A minibinder against Cmr5, substitution by substitution

The target was the bacterial CRISPR type III-B protein Cmr5: MKNLDYFAAKSGQKILAALESMDKKELEKLINDILLVLHGNGVYACILYLYAREKKKTETAEKLAKEMLGSVRESLGIDFEDLNEKMNNPEDVLRVVNEKICNNTGSLFLVKDLWERTLVYARYGAKAKVKN

The starting design was a 66-residue minibinder: SSAAEIVEGLSDEQLEKLAKFMLREARRANLLENPDADEDLLDFDDEVEFSPEEEEFAYRIARMMR

Predicted complex (target, then binder):
Amino acid sequence: MKNLDYFAAKSGQKILAALESMDKKELEKLINDILLVLHGNGVYACILYLYAREKKKTETAEKLAKEMLGSVRESLGIDFEDLNEKMNNPEDVLRVVNEKICNNTGSLFLVKDLWERTLVYARYGAKAKVKN
Amino acid sequence: SSAAEIVEGLSDEQLEKLAKFMLREARRANLLENPDADEDLLDFDDEVEFSPEEEEFAYRIARMMR
């Protein structure tokens, strides 16, 4: 149960389920954009991007952050304390990401790896749905 | 730490511009590494132009977050 690939595949499916109502081509593009930001700028920047890209409506960012941080909790045992209550407040989410993940090089590396795999799996899943 | 403190001080407009800058740079880097990348996924219609001052500011913050 500590295999990052297992948790990445699981969270990838949860993302697809949580955003099921979204246009599938739009979803594939969004996931790809998030993956590119994560790869180029890191974990903190990834979460900042999620919330900052659509400041007026945070529903999509909340769903993505919930599944991505939930996967970190399940795979690495990191406790974000009252996470569901924080999801609609970007400042609170960014604070816990910084304090619980970014302050430790080991956690930072593992979370980046986990989320890169998660987003790759979610992107493939979204792409498959577009072709149908 | 230092990036987080700066980010907490930014206005909503500044945060939106920072996010767009990070995406623009990430897309450009991806194209340099993968010239055959799926162009439908790299749609540039939402790119925003930045003043030189905005670019320097966003570049510094983005590097601090890495």
């Amino acid at each position: 149960m500590k295999n990052l690939d297992y948790f990445a595949a699981k969270s990838g499916q949860k993302i697809l389920a949580a955003l099921e109502s979204m246009d599938k081509k739009e979803l594939e593009k969004l996931i790809n954009d998030i993956l590119l930001v994560l790869h180029g700028n890191g974990v903190y920047a990834c979460i900042l991007y999620l919330y900052a890209r659509e400041k007026k409506k945070t529903e999509t960012a909340e769903k993505l952050a919930k599944e991505m941080l939930g996967s970190v909790r399940e795979s690495l045992g990191i406790d974000f304390e009252d996470l569901n209550e924080k999801m609609n407040n970007p400042e609170d989410v960014l604070r816990v990401v910084n304090e619980k993940i970014c302050n430790n090089t080991g956690s930072l590396f593992l979370v980046k790896d986990l989320w890169e795999r998660t987003l790759v799996y979610a992107r493939y899943g979204a792409k498959a749905k577009v072709k149908n | 730490s230092s990036a987080a403190e700066i980010v907490e001080g930014l206005s909503d407009e500044q945060l939106e511009k920072l996010a767009k800058f990070m995406l623009r740079e990430a897309r450009r880097a991806n194209l340099l590494e993968n010239p055959d990348a799926d162009e439908d996924l790299l749609d540039f219609d939402d790119e925003v132009e930045f003043s030189p001052e905005e670019e320097e500011f966003a570049y510094r913050i983005a590097r601090m977050m890495r």

The site was a largely helical face of Cmr5, with Leu36, Val37, Tyr44, Leu48 and Tyr49 offering nonpolar surface, flanked by charged residues such as Lys29, Asp33 and Lys55. The binder's second helix lay across it, helped by the other two helices and an acidic loop. Every structure and binding effect here was computed, not measured.

1. R27Q replaced the binder's Arg27, which formed a salt bridge with target Asp33 but sat near the like-charged Lys29. With R27Q, predicted binding held steady. Glutamine only brushed those residues and Leu36, so losing an attraction and a repulsion together may have cancelled out.

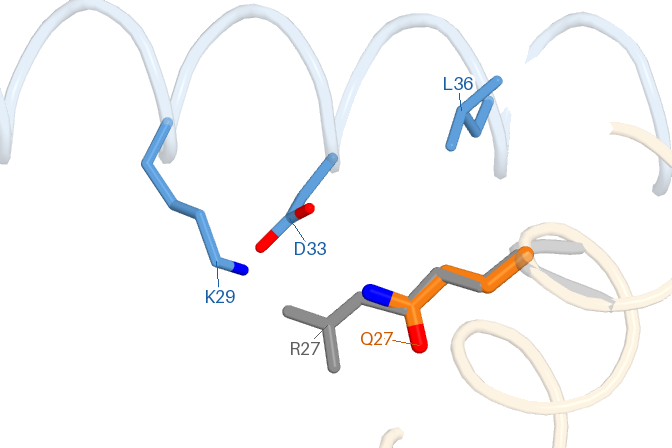
R27Q beside target Lys29, Asp33 and Leu36, with the old side chain gray, the new one orange and target residues blue. Each close-up shows one of several predicted models, with close polar atoms joined by dashes; the text counts only contacts that most of the models share.

2. L42D changed a loop leucine that grazed target Asn32 and Leu36. This variant underperformed the working design in predicted binding. Aspartate reached target Lys29, but binder Leu41 left Glu28 and binder Val7 left Tyr44. Another charge may have unsettled an already acidic loop.

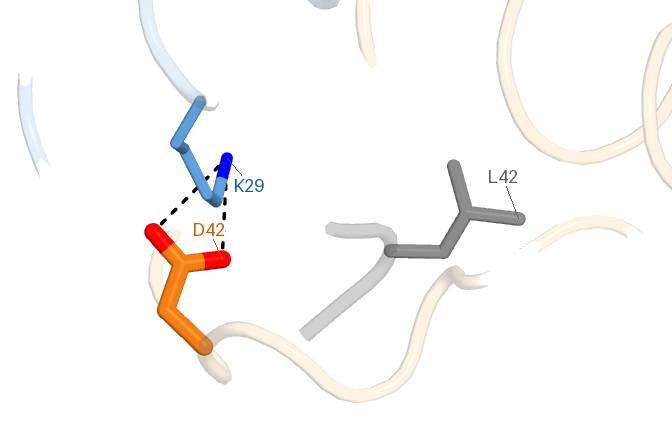
L42D near target Lys29, with the old binder laid onto the new pose.

3. E16L+A26G changed Glu16, which just reached target Ala52, and Ala26, which rested on target Leu36 and Val37. The predicted effect was much weaker binding, and no reliable complex emerged. Glycine removes a methyl contact and can destabilize a helix, but the two substitutions could not be judged separately.

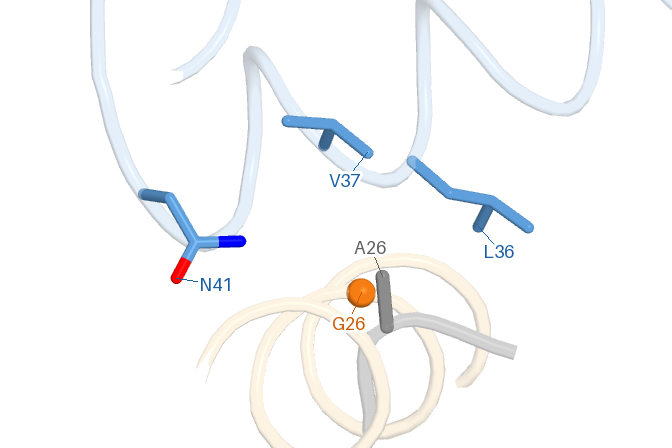
The A26G site with target Leu36, Val37 and Asn41.

4. A26F put an aromatic ring in place of that same alanine against target Leu36 and Val37. This binder was predicted to bind far more loosely and could not be placed with confidence. There was probably no room for a ring so close to the target helix.

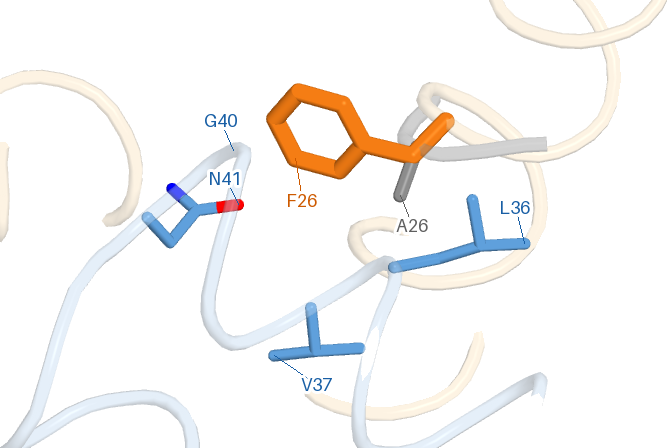
The A26F site with target Leu36, Val37, Gly40 and Asn41.

5. M65E replaced a third-helix methionine nestled against target Tyr44, Ala45 and Leu48. Introduced into the working design, it greatly loosened predicted binding, leaving no dependable pose. Burying a carboxylate on this nonpolar patch would likely cost hydration with little in return.

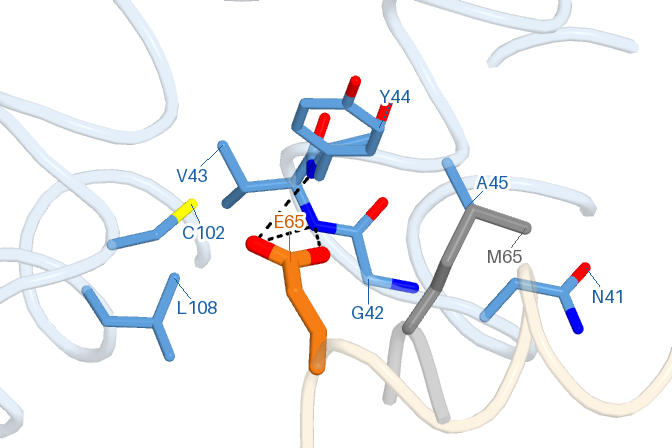
The M65E site with nearby target residues, including Asn41, Tyr44 and Ala45.

6. S1Y changed the binder's first residue, which lightly touched target Asn98. With S1Y, predicted binding weakened. Tyrosine found no lasting partner, and binder Val7 lost target Tyr44. That loss also occurred with the neutral R27Q, so the contacts did not really explain the result.

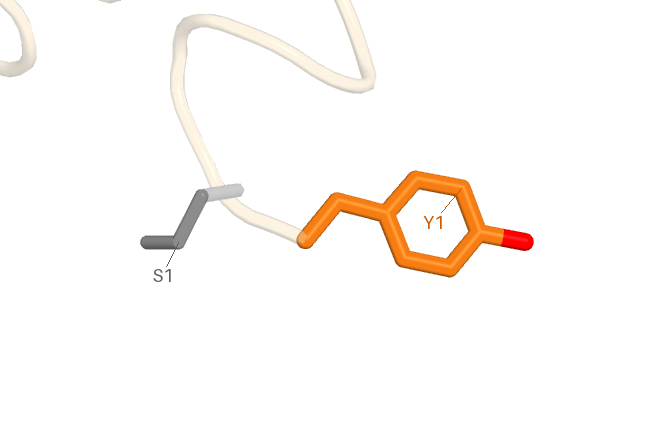
S1Y, with the old binder laid onto the new pose and no target residue close enough to draw.

7. V7M lengthened a first-helix valine that sat against target Tyr44 and Leu48. The variant fell far short of the working design in predicted binding. Methionine kept Tyr44 but lost Leu48, suggesting that compact shape mattered here as well as hydrophobicity.

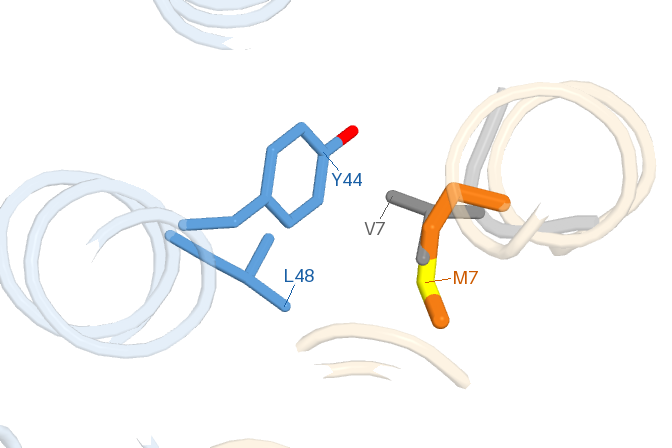
V7M beside target Tyr44 and Leu48.

8. L42I returned to the loop leucine at the edge of target Asn32 and Leu36. The expected effect was neither stronger nor weaker binding. Isoleucine merely skimmed Asn32. Taken with L42D, this suggested that nonpolar character mattered more here than exact shape.

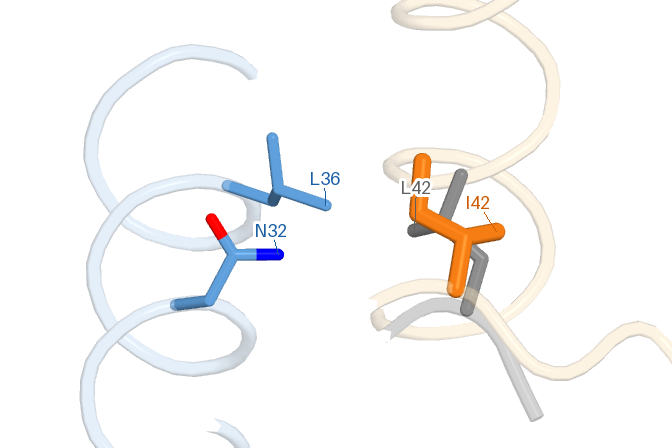
L42I beside target Asn32 and Leu36.

9. E16Y+M22R altered Glu16, marginally in touch with target Ala52, and Met22, which lay against target Asn41, Leu48 and Tyr49. The pair was predicted to bind far more loosely, with no credible docked arrangement. Arginine's charge in a largely nonpolar spot was the likelier cause, though the tyrosine could not be cleared.

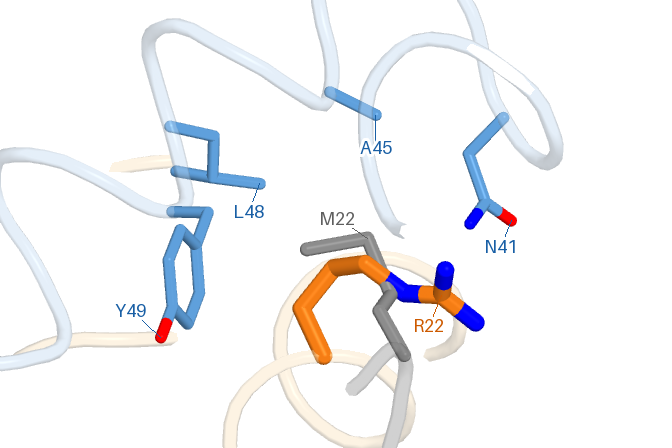
The M22R site with target Asn41, Ala45, Leu48 and Tyr49.

10. E16H changed only Glu16, with its faint contact to target Ala52. The substitution tightened predicted binding, and this variant became the working design. Histidine hydrogen-bonded to the backbone of target Ala52 and Arg53 and leaned on Arg53 and Lys55, while the Lys55 salt bridge passed from binder Asp12 to Glu13. Carbonyls at a helix end often lack partners, and histidine can probably donate to them where glutamate cannot.

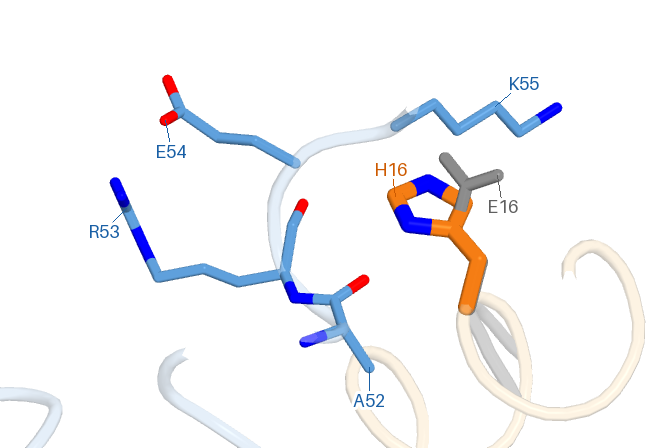
E16H beside target Ala52, Arg53, Glu54 and Lys55.

11. E13L+L18Y replaced Glu13, now paired with target Lys55, and Leu18, which touched target Leu48. With both, predicted binding weakened sharply and the placement became unreliable. The lost charge pair, crowding by tyrosine, or both could have been responsible.

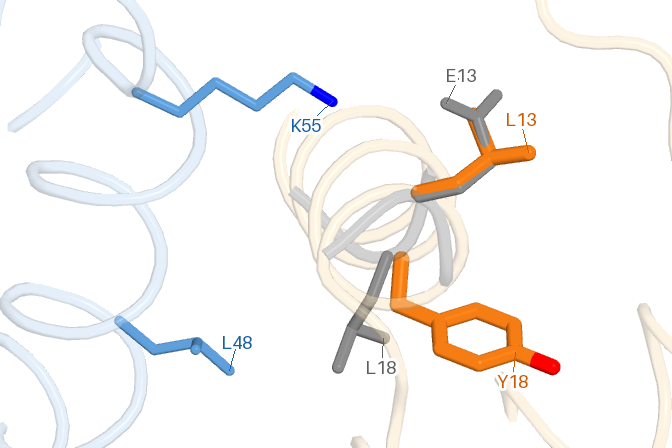
The E13L and L18Y sites with target Leu48 and Lys55.

12. M22I changed the methionine spanning target Asn41, Ala45, Leu48 and Tyr49. This variant roughly matched the working design in predicted binding and was not kept. Isoleucine met Val37 and Asn41 instead, and binder Met65 lost Leu48. A new salt bridge from binder Asp43 to target Lys29 may have offset the reduced packing.

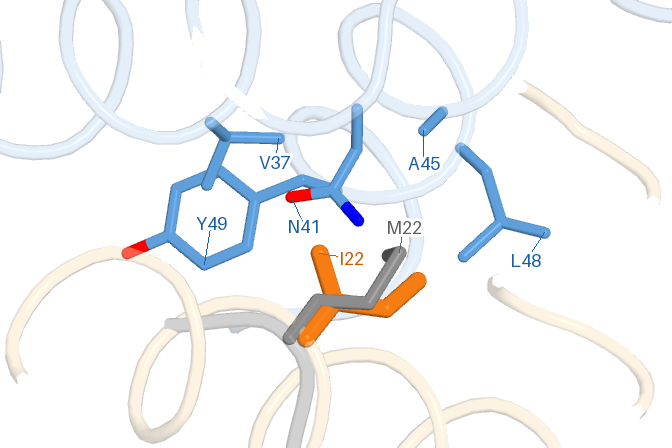
M22I among target Val37, Asn41, Ala45, Leu48 and Tyr49.

13. A4M+L23I changed Ala4, against target Tyr44, and Leu23, against target Asp33, Val37 and Tyr49. The likely effect on binding was about nil. Methionine added target Arg95 and Asn98, isoleucine kept leucine's partners, and binder Leu18 lost Leu48. Gains at the rim may have balanced a loss nearer the centre.

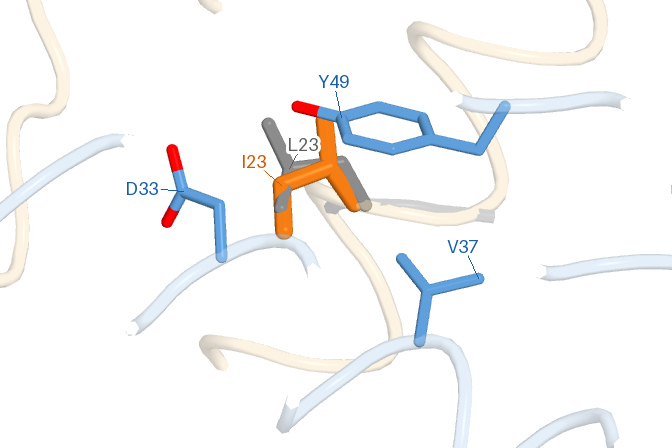
L23I beside target Asp33, Val37 and Tyr49.

14. L15K+A26S replaced Leu15, loosely touching target Leu48 and Ala52, and Ala26, on target Leu36 and Val37. This binder was predicted to bind more tightly, and both substitutions entered the working design. Lysine lay along Leu48 and formed a salt bridge with target Glu91. Serine stayed against Leu36, hydrogen-bonding to its backbone and to target Asn41, apparently small enough to fit where phenylalanine had not. Either or both could have produced the gain.

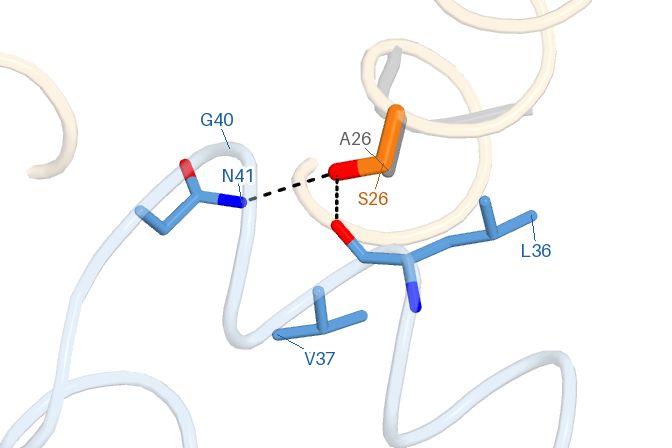
A26S beside target Leu36, Val37, Gly40 and Asn41.

15. E8L+D40E changed Glu8, on the fringe of target Glu91 and Arg95, and Asp40, on the fringe of target Lys25 and Lys29. Built into the working design, the pair left predicted binding about the same and was not retained. Leucine settled against target Glu91 and Leu94, and glutamate paired with Lys25. These peripheral contacts were perhaps too exposed to add much.

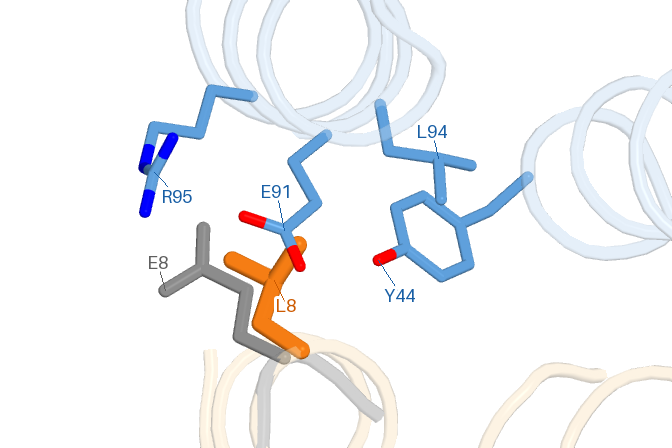
E8L near target Tyr44, Glu91, Leu94 and Arg95.

16. R66N replaced the C-terminal arginine, which hydrogen-bonded to the backbone of target Gly40 and touched Asn41. With R66N, predicted binding improved, and the substitution was kept. Asparagine preserved both contacts. Elsewhere, binder Asp38 paired with target Lys127, and binder Asp46 with Lys29, despite nearing Asp33. A shorter, neutral side chain may have made the same hydrogen bond more cheaply, though the link to the loop changes was unclear.

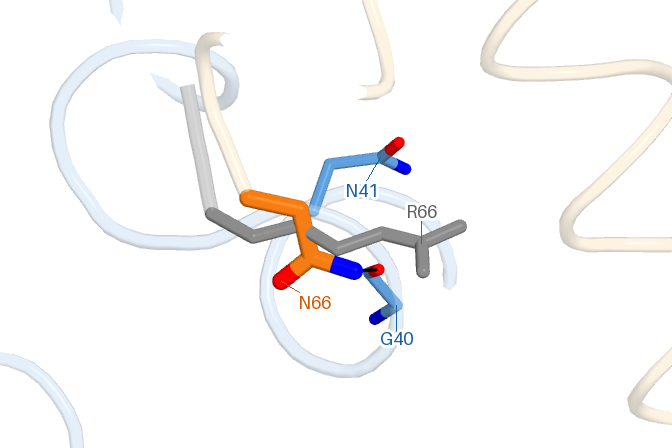
R66N beside target Gly40 and Asn41.

The best design carried L15K+E16H+A26S+R66N. It had a confidently modelled interface and far better predicted binding than the start: SSAAEIVEGLSDEQKHKLAKFMLRESRRANLLENPDADEDLLDFDDEVEFSPEEEEFAYRIARMMN

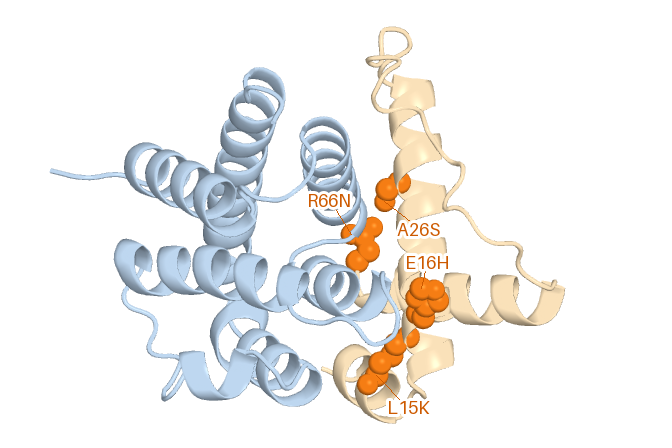
The final complex, with the target pale blue, the binder pale orange and side chains that differ from the start as orange spheres.

The predictions favored a nonpolar centre with well-placed polar partners around it. Binder Val7, Leu18, Ala19, Met22, Leu23 and Met65 covered the target surface around Val37, Tyr44, Leu48 and Tyr49. Position 7 preferred compact valine to methionine, while 22, 23 and loop position 42 tolerated isoleucine.

Around that centre, the models favored histidine at 16 for the backbone of target Ala52 and Arg53, and asparagine at 66 for that of Gly40. As a pair, they favored lysine at 15, facing target Glu91, and a small hydrogen-bonding serine at 26. Acidic binder residues met target Lys29, Lys55 and Lys127, although extra contacts at the rim did not always help.

The predictions argued against bulk at 26, tyrosine at 1, and acid at 65 or 42. Arginine at 22, glycine at 26 and tyrosine at 18 were also suspect, but each was tested only alongside another substitution.